# Editing an antibody against a NifX family protein

The target is a putative Fe-Mo cluster-binding NifX family protein from Dielma fastidiosa.

Target sequence: MKAAVTTENQEVFQHFGKCQTFTLAVIENNQILSKSMLDAQGNGHSALVGLLQAQGVDTLVCGGIGQGAVDALSAAGIQVIRGCQGRVSMILELLAQGLLKDNPSQVCDHHDHDCKEHTC

Starting antibody Fv, with each chain numbered sequentially: VH: QVQLVQSGAEVKKPGASVKVSCKASGYTSEIEIYQWVRQAPGQGLEWMGEILIIWDQIEYTENFKDRVTMTRDTSTSTVYMELSSLRSEDTAVYYCARIELDLGLGKLSYVWGQGTLVTVSS VL: DIQMTQSPSSLSASVGDRVTITCGASENIYSFVNWYQQKPGKAPKLLIYGATSLADGVPSRFSGSGSGTDFTLTISSLQPEDFATYYCQNMFGNIRTFGQGTKVEIK

Structure prediction before any mutation:
Amino acid sequence: MKAAVTTENQEVFQHFGKCQTFTLAVIENNQILSKSMLDAQGNGHSALVGLLQAQGVDTLVCGGIGQGAVDALSAAGIQVIRGCQGRVSMILELLAQGLLKDNPSQVCDHHDHDCKEHTC
Amino acid sequence: QVQLVQSGAEVKKPGASVKVSCKASGYTSEIEIYQWVRQAPGQGLEWMGEILIIWDQIEYTENFKDRVTMTRDTSTSTVYMELSSLRSEDTAVYYCARIELDLGLGKLSYVWGQGTLVTVSS
Amino acid sequence: DIQMTQSPSSLSASVGDRVTITCGASENIYSFVNWYQQKPGKAPKLLIYGATSLADGVPSRFSGSGSGTDFTLTISSLQPEDFATYYCQNMFGNIRTFGQGTKVEIK
């Protein structure tokens, strides 16, 4: 598994389309084999999806994300685990052990006070 | 070592509900998940659902989502599984299992309760 | 939900035999597979996690292999205490489906 986590200051970043940095991880047999940082080269979900696809990412881990971005990721063969928050290191360990869950009801991409809960 | 102690065996009539408890002792976890798994007589294991404690994140299998409720009481280190509208087919041993993730080691630890026999008979 | 299909459903073997049990997933689950041993009247015991990693206290005669959709549990030299039922479990995604089990009996 090649995963990307939306990252800001070692925490999961909550707005996919505005993400400036990803943490990349290669995961096999419940182990994190490597980690690296990937700088975003633009804004908006189309540019970010293209970047992730070029890196061979098959799994995106994020907080808030819009349906347009989810659709673009799916079309690129990238599965999405959304509604995550907290330290990237904890999220990657949960992911490596198969314990990180997708929460599609916790999409916070439409911006304002409607973000009720942060779950992952 | 963590131990899981489940509530005792129960006999129920069709249409009733049952609530099984699972109490953890010796708790020292950073990340913990409680799964509920049942086994009918002479049958295989059936996963019912789980709760990730840190975020109260609950998942049920499709077959049980309309009848099962998983809850917890942090003050007593106890998790519960309640199954409603019981049928004779719900006769089984119900297990709780605790999965603990040690973030420092990246290792899983699994502990199973002793099981709780629920018998549903008319 | 991801289906896990075990083969065979049962087998008879002698002490010292090499035993191989397979588990097929209905879709790619990478390496997210657990294997369990269960004896009559007892709770299951974890043997293998992450398709290949031995759980603590599990003898080295147990091994796991595979990735994607095809997984194998091997017992290199069957011991008297290994006569039990074995289960695989999907650990990928939100739902943790078990295989139907494989009963290993004395020949």

All structures and binding outcomes here are computed predictions, untested by experiment.

## Design 1

Problem: What does light-chain S53R do in CDR-L2?

Solution: Predicted affinity rises, making this the best design so far. Serine only grazes target N29, whereas arginine hydrogen-bonds to the target's N30 backbone and rests against Q31. Its length and hydrogen-bond donors probably suit this polar patch.

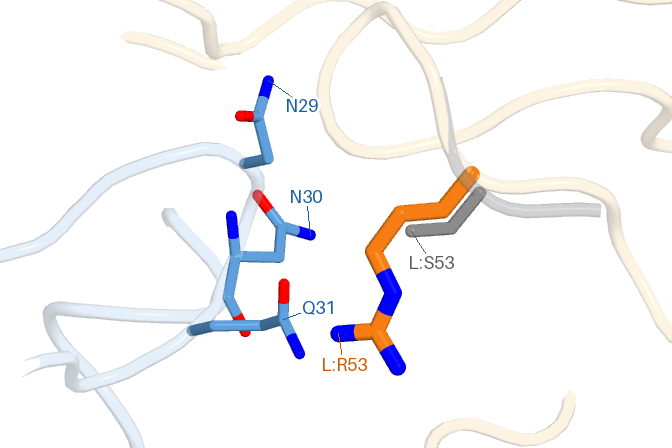
Light-chain S53R beside target N29, N30 and Q31, with the old side chain gray, the new orange and the target blue. Throughout, dashed lines are the polar contacts of just the one model drawn; the description keeps to bonds found in a majority of the models.

## Design 2

Problem: What follows from heavy-chain I33L + light-chain R53K?

Solution: Predicted affinity holds steady, and neither edit is kept. In CDR-H1, leucine loosens the contact with target L99. Lysine trades target N30 and Q31 for a backbone hydrogen bond at N29, suggesting that either long, positive side chain can serve.

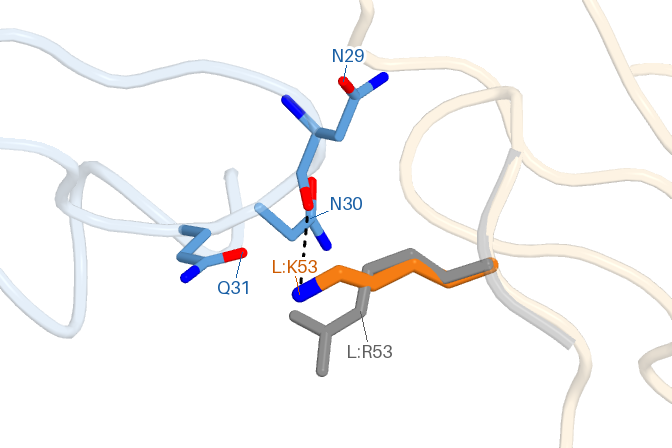
Light-chain R53K with target N29, N30 and Q31.

## Design 3

Problem: How does light-chain F32Y + T52S fare?

Solution: Predicted affinity hardly moves, so both are dropped. In CDR-L1, tyrosine retains phenylalanine's contacts with target M1, Q97 and G98, touches A96 and hydrogen-bonds to the L95 backbone. In CDR-L2, serine preserves threonine's hydroxyl and its bond to target N29.

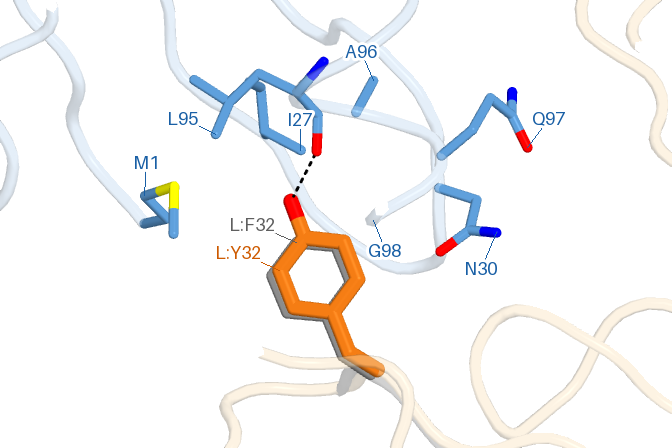
Light-chain F32Y near target M1 and L95 through G98.

## Design 4

Problem: What happens with heavy-chain E50Q + light-chain F92T?

Solution: Predicted affinity falls sharply, and the pair is discarded. In CDR-H2, neutral glutamine loses glutamate's salt bridge to target K101. In CDR-L3, small threonine loses the ring's contacts with target M1 and Q79. Either loss could be responsible.

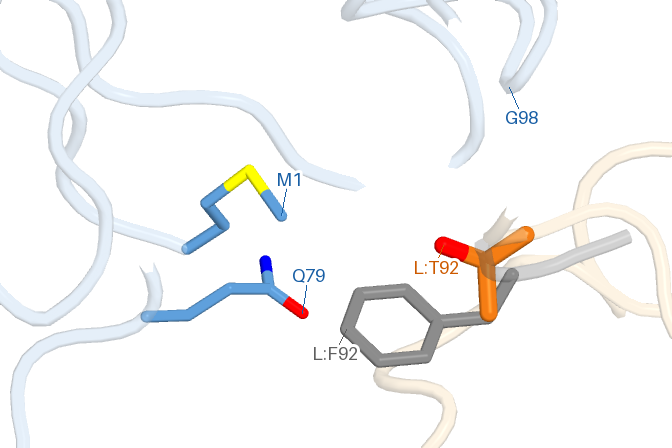
Light-chain F92T with target M1, Q79 and G98.

## Design 5

Problem: Where does light-chain Y30W + F92L lead?

Solution: Predicted affinity stays level, and neither is adopted. In CDR-L1, tryptophan still lies against target M1 and D58 but lacks tyrosine's hydrogen bond to D58. Leucine only brushes target M1, so a ring at light-chain 92 seems dispensable here.

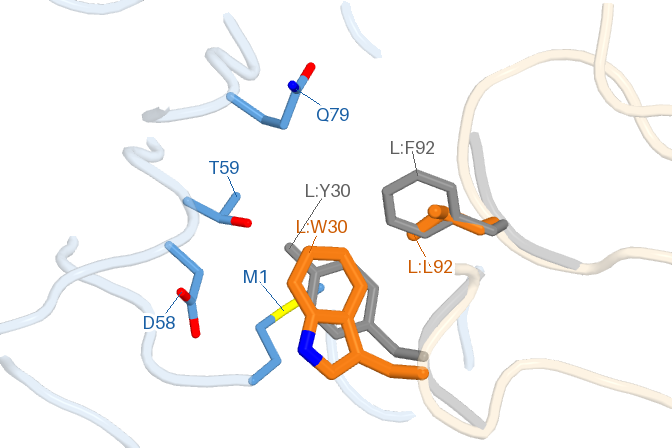
Light-chain Y30W + F92L near target M1, D58 and Q79.

## Design 6

Problem: What does heavy-chain G106S do in CDR-H3?

Solution: Predicted affinity is essentially unchanged, so glycine stays. It skims target E93 and Q97, while serine hydrogen-bonds to E93. That bond may merely replace one with water.

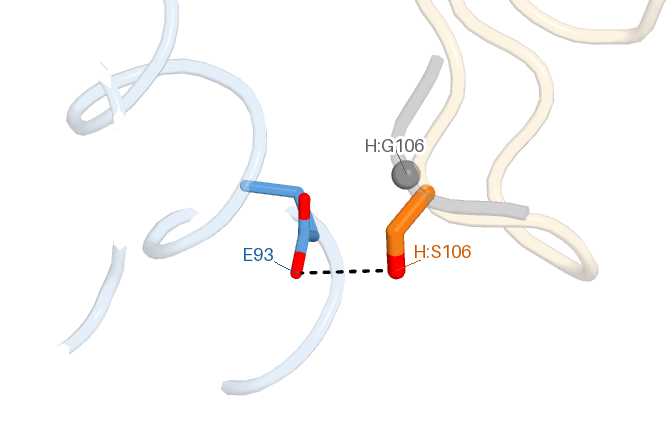
Heavy-chain G106S beside target E93.

## Design 7

Problem: And heavy-chain I33M + light-chain Y30K?

Solution: Predicted affinity falls, and both are set aside. Methionine maintains contact with target L99, but heavy-chain I99 loses it. Lysine forms a salt bridge with target D58, while light-chain F92 leaves target M1. These hydrophobic losses may outweigh gains elsewhere, though neither edit is isolated.

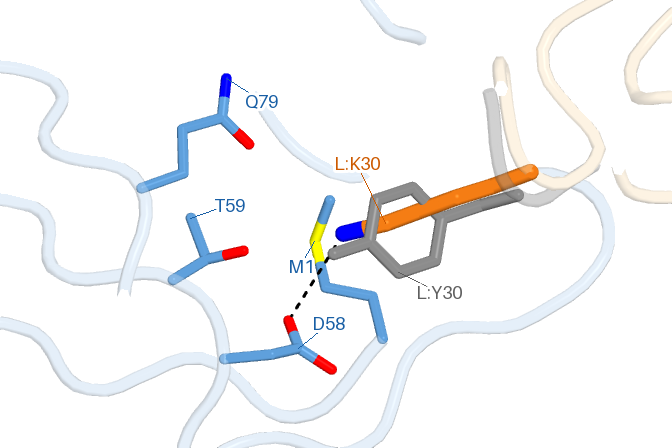
Light-chain Y30K near target M1 and D58.

## Design 8

Problem: What comes of heavy-chain I99Q + light-chain Y30F?

Solution: Predicted affinity neither rises nor falls appreciably, so neither is retained. In CDR-H3, polar glutamine weakens isoleucine's contact with target L99. Phenylalanine gives up the hydrogen bond to target D58, but its ring meets M1, D58 and now Q79.

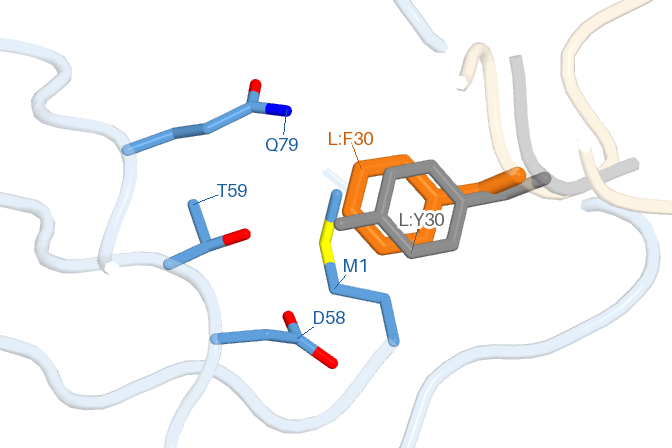
Light-chain Y30F with target M1, D58 and Q79.

## Design 9

Problem: How does light-chain F32Y behave alone?

Solution: Predicted affinity is flat, and phenylalanine remains. Tyrosine again adds target A96 and a hydrogen bond to the L95 backbone. The cost of stripping water from its hydroxyl may cancel the gain.

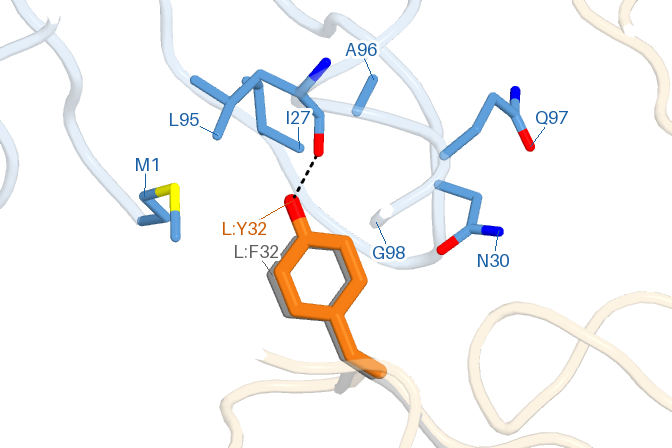
Light-chain F32Y near target M1, L95 and A96.

## Design 10

Problem: What is the effect of heavy-chain I99T?

Solution: Predicted affinity shows no real change, and the edit is dropped. Threonine, branched like isoleucine, still meets target L99. Other heavy-chain residues gain contacts at target K101 and D102 and lose some at M90 and E93, perhaps balancing out.

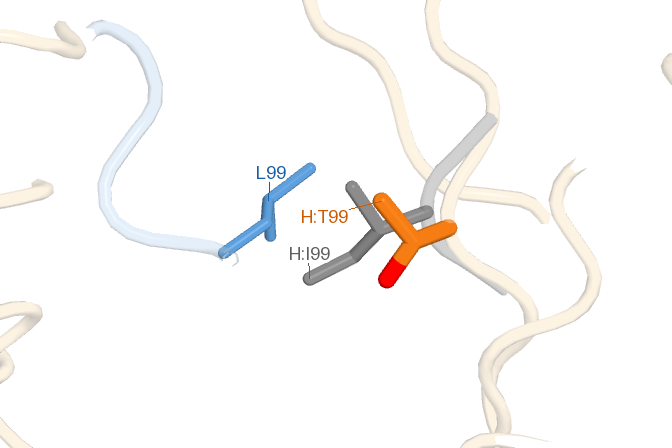
Heavy-chain I99T beside target L99.

## Design 11

Problem: What about heavy-chain I31V + light-chain R53I?

Solution: Predicted affinity falls, so neither carries forward. In CDR-H1, the shorter valine no longer reaches target M90. Isoleucine touches target N29 but cannot replace arginine's hydrogen bond to the N30 backbone. Both losses plausibly contribute.

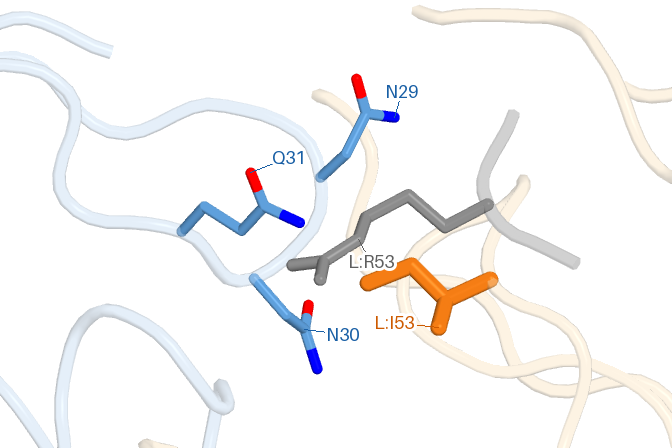
Light-chain R53I with target N29, N30 and Q31.

## Design 12

Problem: How does heavy-chain I33V + light-chain F92Y turn out?

Solution: Predicted affinity rises, and both edits enter the best design so far. Valine keeps isoleucine's contact with target L99, while tyrosine keeps target M1 and lets go of Q79. These contacts do not explain the gain, and neither edit can be credited alone.

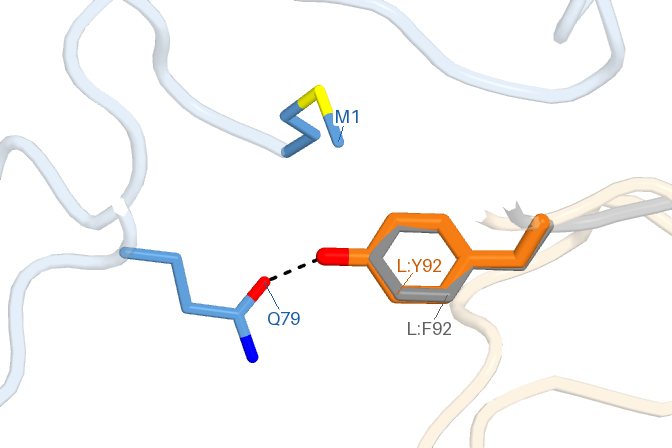
Light-chain F92Y with target M1 and Q79.

## Design 13

Problem: What does light-chain Y30F do by itself?

Solution: Predicted affinity stays put, and tyrosine is retained. The ring still lies against target M1 and D58, so the lost hydrogen bond to D58 apparently contributes little.

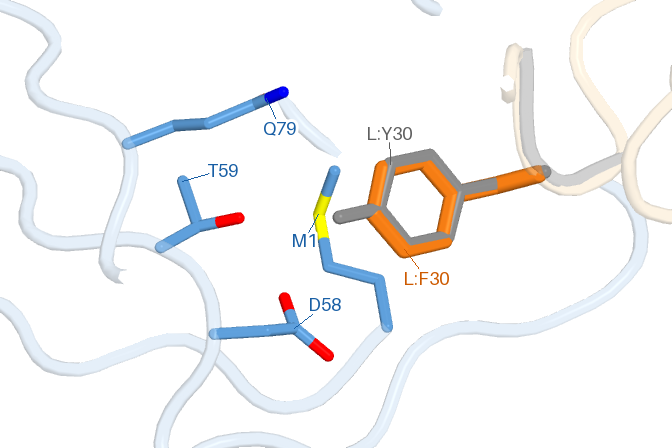
Light-chain Y30F near target M1 and D58.

## Design 14

Problem: What results from heavy-chain W55F + light-chain Y30P?

Solution: Predicted affinity falls, and both are rejected. In CDR-H2, the smaller ring keeps target M90 and I91 but loses L94 and T119. Proline loses target D58 and scarcely reaches M1. Light-chain hydrogen bonds to target N29 also vanish, perhaps because proline reshapes CDR-L1. The edits' shares cannot be separated.

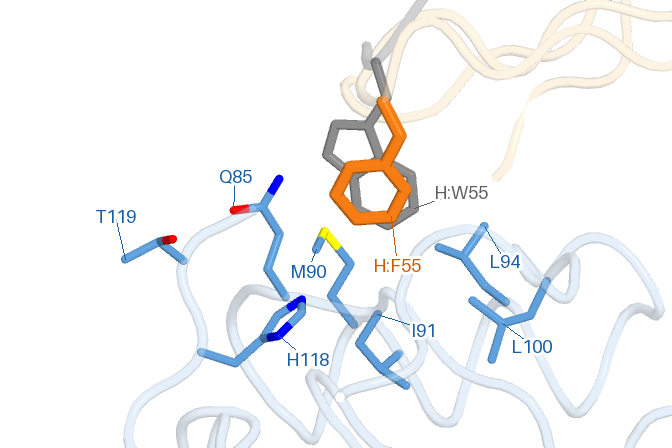
Heavy-chain W55F near target M90, I91, L94 and T119.

## Design 15

Problem: How does heavy-chain L103F fare in CDR-H3?

Solution: Predicted affinity remains much as before, so leucine stays. It touches target E93, and the larger phenylalanine also reaches M90, without evident benefit.

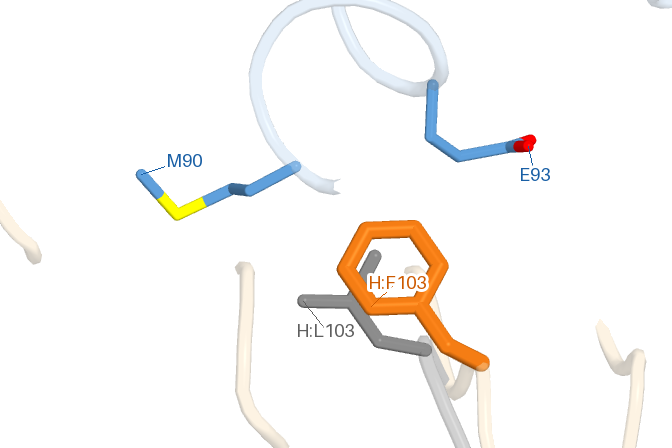
Heavy-chain L103F with target M90 and E93.

## Design 16

Problem: What happens with heavy-chain I99V + L103R?

Solution: Predicted affinity holds level, and neither is kept. Valine slackens the contact with target L99. Arginine adds a salt bridge to target E93 but approaches target R87, whose like charge may offset it.

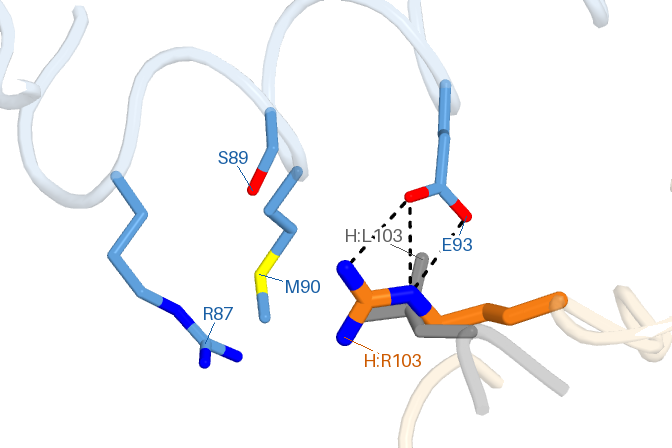
Heavy-chain L103R near target R87, M90 and E93.

## What the target wants

Design 12 is the best overall, carrying heavy-chain I33V and light-chain S53R + F92Y. Its modelled interface is confident, and its predicted affinity is far above the starting design's.

Final sequence: VH: QVQLVQSGAEVKKPGASVKVSCKASGYTSEIEVYQWVRQAPGQGLEWMGEILIIWDQIEYTENFKDRVTMTRDTSTSTVYMELSSLRSEDTAVYYCARIELDLGLGKLSYVWGQGTLVTVSS VL: DIQMTQSPSSLSASVGDRVTITCGASENIYSFVNWYQQKPGKAPKLLIYGATRLADGVPSRFSGSGSGTDFTLTISSLQPEDFATYYCQNMYGNIRTFGQGTKVEIK

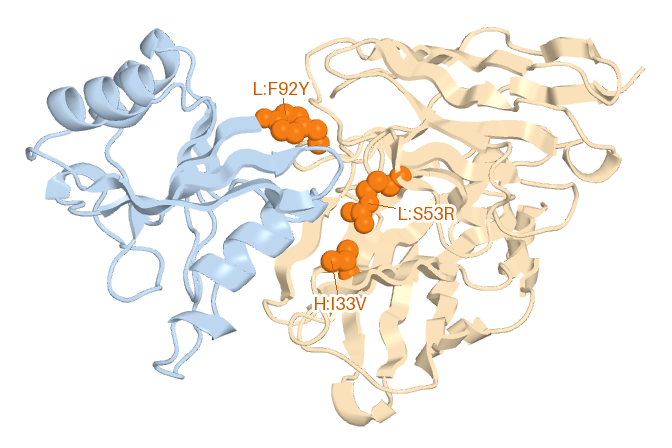
The final complex, with the target pale blue, the binder pale orange and side chains changed from the start as orange spheres.

The predictions favor hydrophobic cover for the target's M90 to L94 helix and nearby L99, supplied by heavy-chain W55, I31 and a compact V33. Around target M1, they favor aromatic rings at light-chain 30, 32 and 92, although leucine is tolerated at 92 alongside Y30W.

For the polar patch from target N29 to Q31, they favor a long, positive donor at light-chain 53, where arginine gives the only gain traced to a single edit. Target K101 appears to want an acidic partner at heavy-chain 50.

The changes to avoid, each seen only in a paired edit, are neutralizing heavy-chain E50, shrinking heavy-chain I31 or W55, and placing methionine at heavy-chain 33. The same caution covers lysine or proline at light-chain 30, isoleucine at 53 and threonine at 92. Heavy-chain 99 and 103 accept varied side chains, and extra polar bonds to target E93 or the L95 backbone bring no predicted advantage.